The target is cytochrome B5 from Clostridium: MPTEFTINELQKYNGRNGMAALVAINGTVYDVADVKAWQNGVHFGVMAGKDVTKAFLNCHSENKDKILSNLRVVGTLID

The starting antibody Fv, numbered sequentially along each chain, is: VH: QVQLQESGPGLVKPSETLSLTCSISGVSISGRYWSWIRQSPGKGLEWIGYILHASITNYNPSLKSRLTISVDTSKNQFSLKITSVTAADTAVYYCASSTRSLRGGLDYWGQGTPVTVSS VL: EIVLTQSPATLSVSPGGRASLSCRASQSVGNFLSWYQQKPGQAPRLVIYGADKRATDISPRFSGSRSGTDFNLTISRMQSGDFAVYFCQQARRLQDTFGQGTKLEIK

Every structure and binding outcome here is a computed prediction, not a measurement.

VH H53 rests against target Y13 and M19, and VH S55 hydrogen-bonds to Y13. Could you say whether VH H53Q/S55R favours binding? Yes, it is predicted to, and it becomes the running best. VH Q53 adds hydrogen bonds to the target backbone at G18 and A20, while VH R55 trades Y13 for a salt bridge with target E9. Either change could explain the gain.

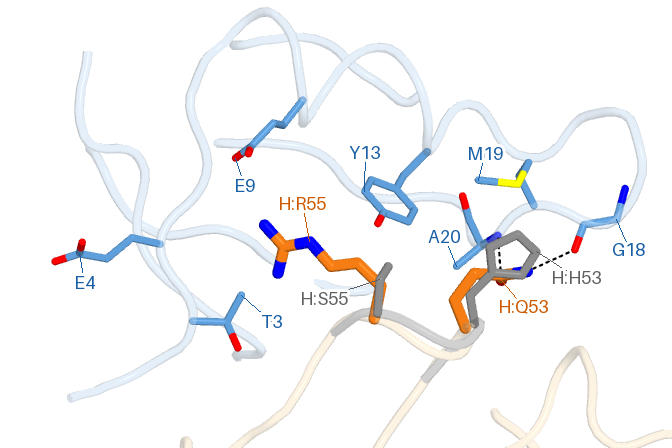
VH H53Q/S55R near target E9, Y13 and G18–A20, with old side chains gray, new ones orange and target residues blue. Here and below, any dashes link polar atoms that lie close in one sampled model; the text counts only contacts that most of the models share.

VH Y33 hydrogen-bonds to target D31 and lies against R72 and V74, VH R55 pairs with target E9, and VH I56 contacts target T3, F5 and Y13. What is the likely effect of VH Y33D/R55N/I56E? Likely a large loss in binding. No reliable bound structure emerges. Placing acids near target D31 and the hydrophobic F5 while removing a salt bridge is plausibly costly.

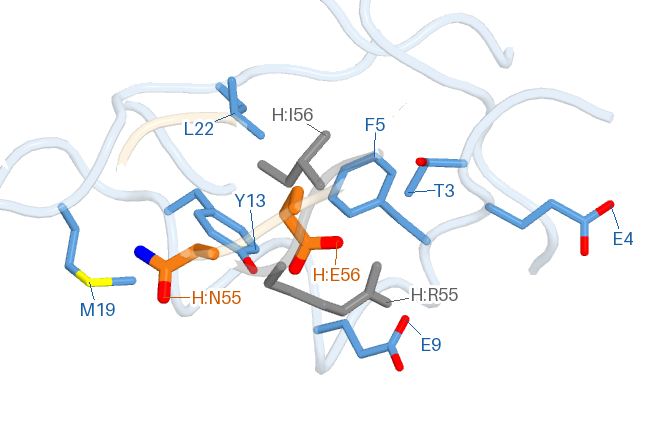
VH R55N/I56E overlaid on the earlier pose, near target F5, E9 and Y13.

VH N58 hydrogen-bonds to the target backbone at T3 and V74. Does VH N58L gain or lose affinity? It loses predicted affinity. Leucine only leans on target P2, and VL L94 slips off target V73 and V74. The asparagine amide probably matters because it links two separate stretches of target backbone.

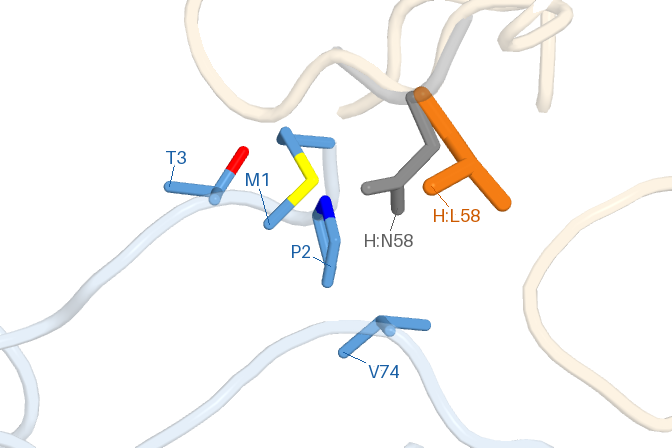
VH N58L near target P2, T3 and V74.

VH T57 bonds through its backbone to target T3. Would VH T57V be favourable? The prediction is neutral, so threonine stays. Valine keeps the bond, which needs no side-chain hydroxyl.

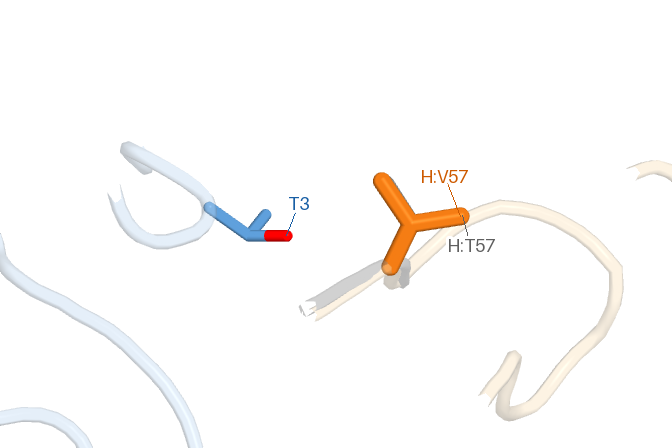
VH T57V beside target T3.

VL R93 only grazes target V73. What should VL R93Q do? Likely nothing much, and it is not kept. Glutamine is equally peripheral, suggesting that the charge contributes little.

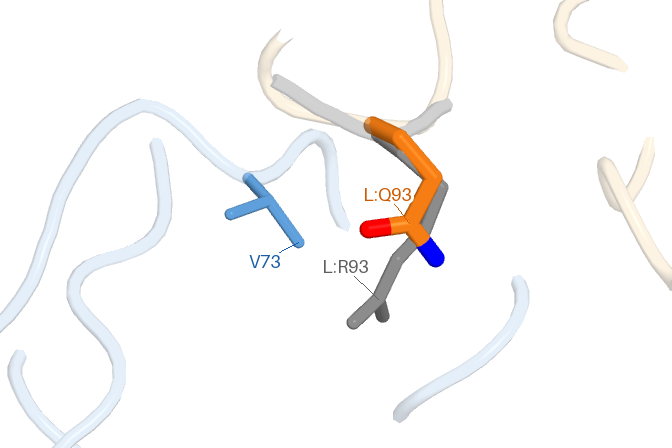
VL R93Q beside target V73.

VL N31 makes slight contact with target N70. Does affinity rise or fall with VL N31Y? Neither; predicted affinity is conserved, and asparagine stays. The ring finds no additional contact, and VH R103 loses its bond to the target N70 backbone without evident cost.

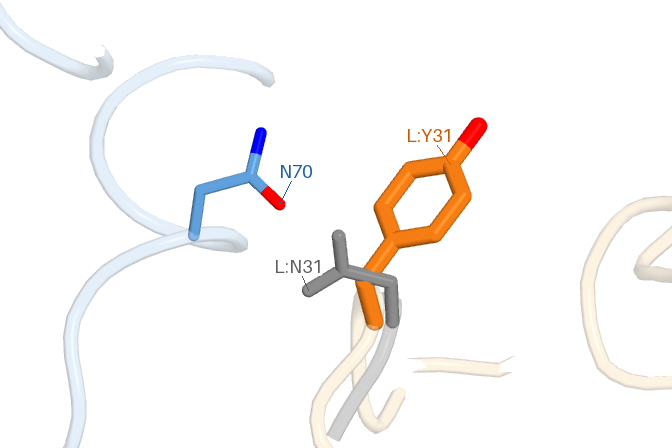
VL N31Y beside target N70.

VL L94 sits against target P2, V73 and V74. Is VL L94A a favourable mutation? Yes, by prediction, and this design becomes the running best. Alanine retains only P2, while VH N58 gains another hydrogen bond to target T3. The smaller side chain may let neighbouring residues settle more closely.

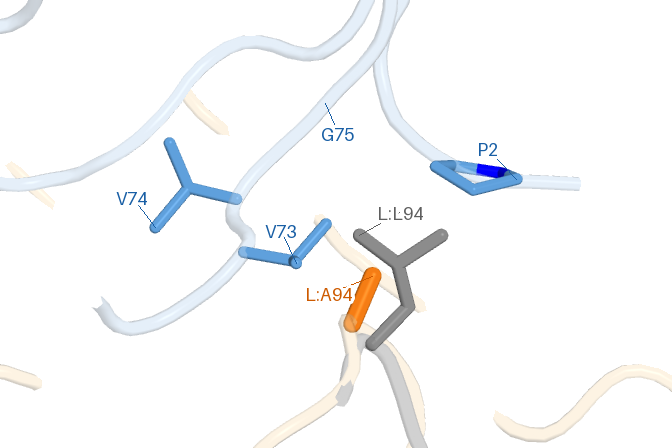
VL L94A near target P2, V73 and V74.

VL R93 still just brushes target V73. What is the likely effect of VL R93Q alongside VL A94? Likely no real change, and the running best stands. Glutamine again stays at the margin of the interface.

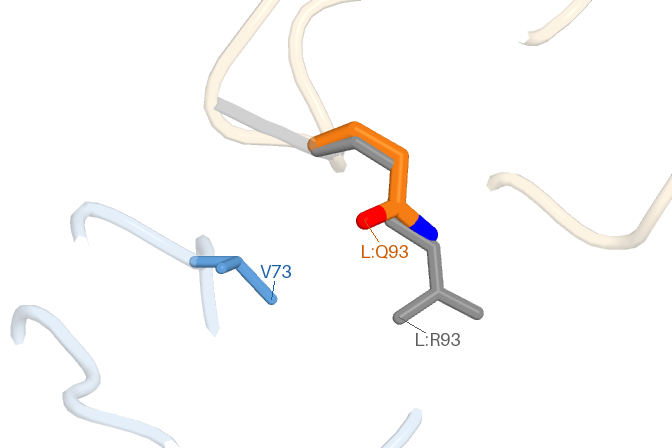
VL R93Q next to target V73.

VH Q53 bonds to the target backbone at G18 and A20, and VL R92 does so at L68, L71 and V73. Does VH Q53H with VL R92Q gain or lose affinity? Neither, in the model, and the pair is set aside. Histidine keeps the A20 bond but not G18, and VH N58 loses its extra bond to target T3. VL Q92 preserves all three backbone links and touches target S69, so arginine seems dispensable there.

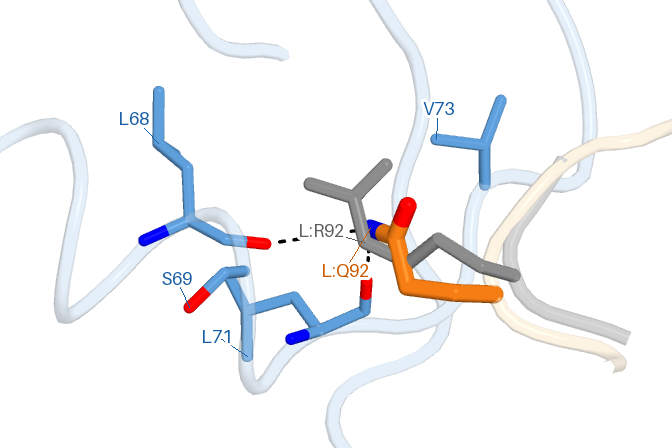
VL R92Q with target L68, S69, L71 and V73.

VH R100 forms a salt bridge with target D31 and contacts A20 and A33. VL R92 holds the target backbone, and VL R93 skims target V73. Could you say whether VH R100T with VL R92Q/R93Q is favourable? Yes, the prediction is favourable, and all three enter the running best. VH T100 hydrogen-bonds to target D31 and fits against A33 and D34. VL Q92 keeps its backbone links, and the VL N31 backbone gains a bond to target N70. A compact polar residue may suit D31, but threonine is never tried alone, so the gain belongs to the combination.

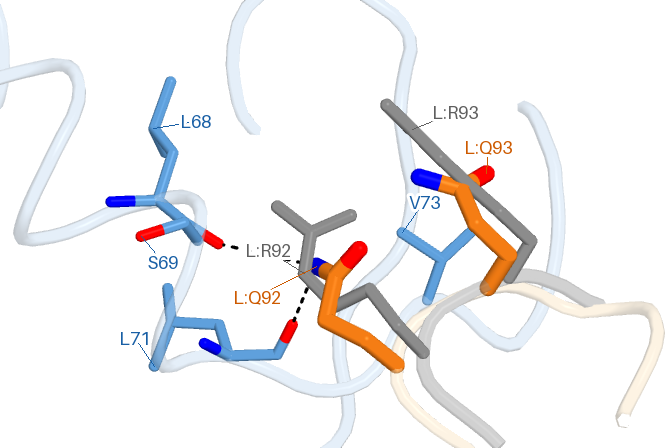
VL R92Q/R93Q with target L68, S69, L71 and V73.

VH S30 and VL A55 have no consistent target contact, and VH T57 bonds by its backbone to target T3. What would VH S30N/T57V with VL A55G do? Likely little to binding, and none is kept. VH N30 just reaches target G18, VH V57 retains the bond, and VL G55 remains out of contact.

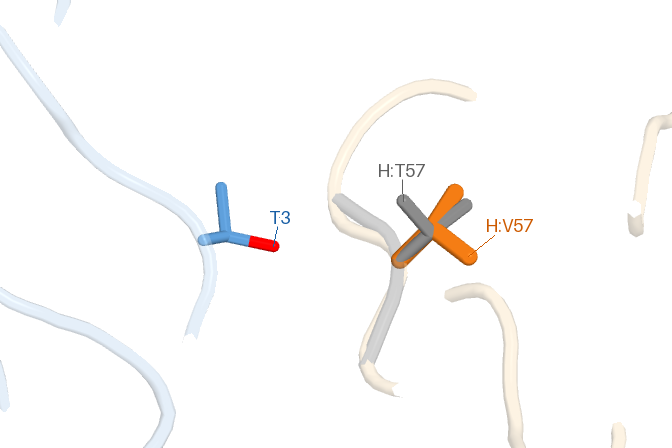
VH T57V beside target T3.

VH Y50 lightly touches target R72–V74, VH R55 pairs with target E9, and the VL A91 backbone bonds to target R72. Does VH Y50T/R55T with VL A91I gain or lose affinity? It is predicted to lose affinity. VH T50 falls out of contact, and VH T55 bonds to target Y13 instead of E9. VL I91 presses on target R72 without the hydrogen bond, and VL D96 loses its salt bridge to that arginine. Losing both salt bridges probably hurts, though no single mutation can be blamed.

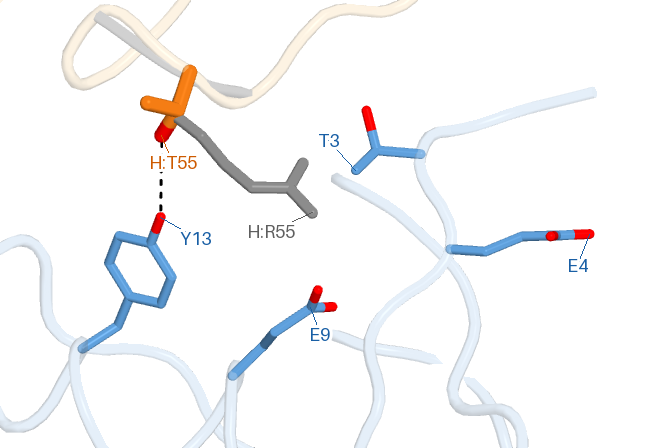
VH R55T near target E9 and Y13.

VH L52 grazes target A20, and VH N58 links the target backbone at T3 and V74. Is VH L52F/N58R favourable? No, the prediction is unfavourable. VH F52 gains contact with target A20, and VH R58 bonds to the target V73 backbone instead. VH I56 leaves target T3, and VL A94 leaves target P2. As with leucine, replacing the asparagine may loosen the hold on the target's N-terminus, although phenylalanine could contribute.

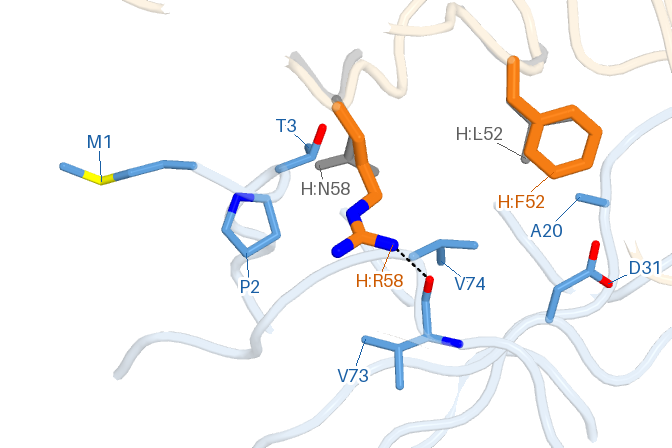
VH L52F/N58R near target T3, A20, V73 and V74.

VL D96 forms a salt bridge with target R72, and VH T57 has its backbone bond to target T3. What is the likely effect of VH T57V with VL D96E? Likely no real change, so neither is adopted. Both interactions survive, suggesting that either acid can reach the arginine.

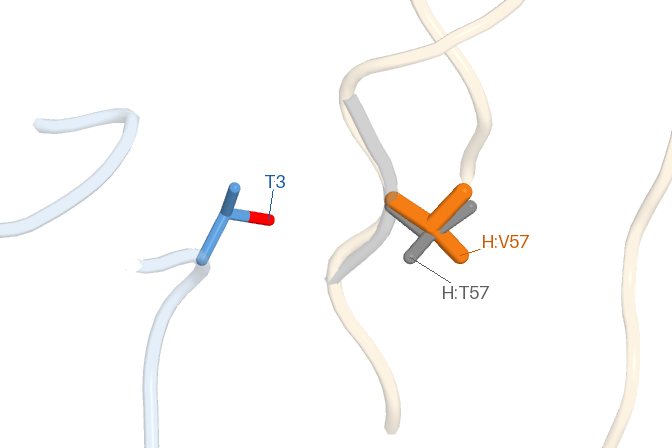
VH T57V next to target T3.

VH T57 still meets target T3 through its backbone. Does VH T57V alone gain or lose affinity against this running best? Neither; modelled affinity holds, and threonine remains. The similarly shaped valine again preserves the bond.

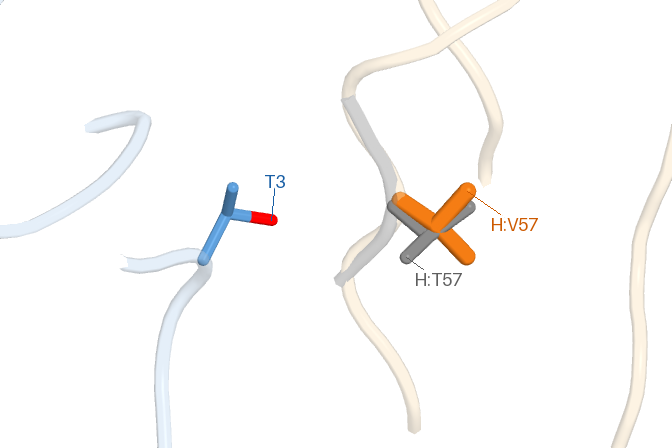
VH T57V with target T3.

VH Y33 hydrogen-bonds to target D31, VH R55 pairs with target E9, and VL G30 shares a backbone hydrogen bond with target S69. Would VH Y33F/R55Y with VL G30D be favourable? No, it is predicted to be strongly unfavourable. VH F33 keeps its ring against target R72 and V74 but cannot bond to D31, and VH Y55 only skims target Y13. VL D30 contacts target S69 and N70 without the backbone bond, and VL Q92 loses its bond to target L68. These combined polar losses probably explain the drop.

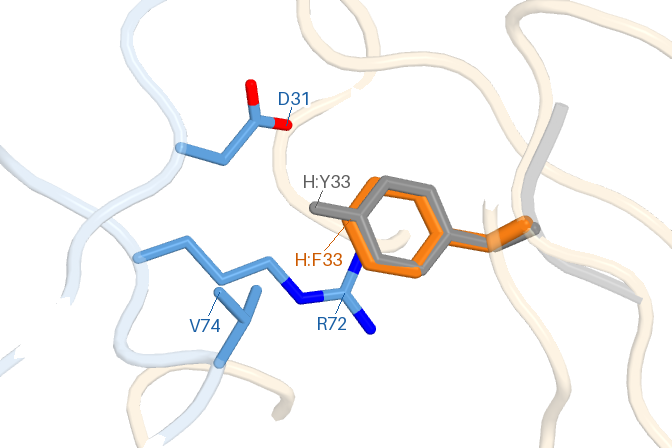
VH Y33F near target D31, R72 and V74.

The best design overall, with far better predicted binding than the start, carries VH H53Q/S55R/R100T and VL R92Q/R93Q/L94A: VH: QVQLQESGPGLVKPSETLSLTCSISGVSISGRYWSWIRQSPGKGLEWIGYILQARITNYNPSLKSRLTISVDTSKNQFSLKITSVTAADTAVYYCASSTTSLRGGLDYWGQGTPVTVSS VL: EIVLTQSPATLSVSPGGRASLSCRASQSVGNFLSWYQQKPGQAPRLVIYGADKRATDISPRFSGSRSGTDFNLTISRMQSGDFAVYFCQQAQQAQDTFGQGTKLEIK

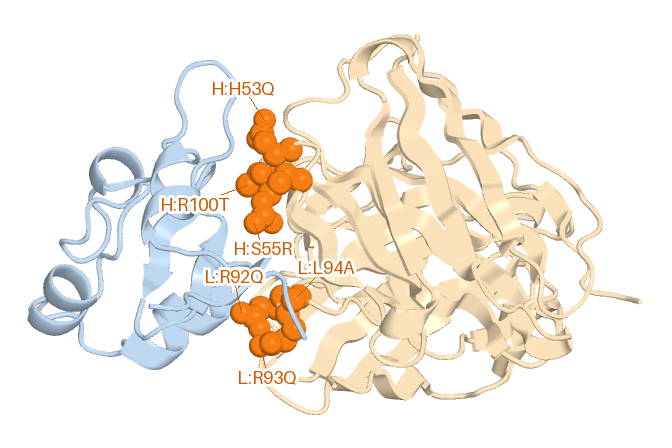
The final complex, with the target pale blue, the binder pale orange and side chains changed from the start as orange spheres.

The predictions favour a binder that hydrogen-bonds to exposed target backbone: VH N58 at T3 and V74, VH Q53 at G18 and A20, and VL Q92 along L68–V73. They favour matching the target's charged residues, with VH R55 opposite E9, an acid at VL 96 opposite R72, and hydroxyls from VH Y33 and T100 at D31. Hydrophobic contact comes from VH I56 on target F5 and Y13 and VL F32 on target N70–R72. Alanine is preferred to leucine at VL 94, while VH 57 and VL 93 tolerate the substitutions tried.

The predictions argue against replacing VH N58 with leucine or arginine. With less certainty, because these mutations come in groups, they also discourage acids at VH 33 and 56, losing the VH Y33 hydroxyl or the VH R55 charge, and enlarging VL G30 or A91.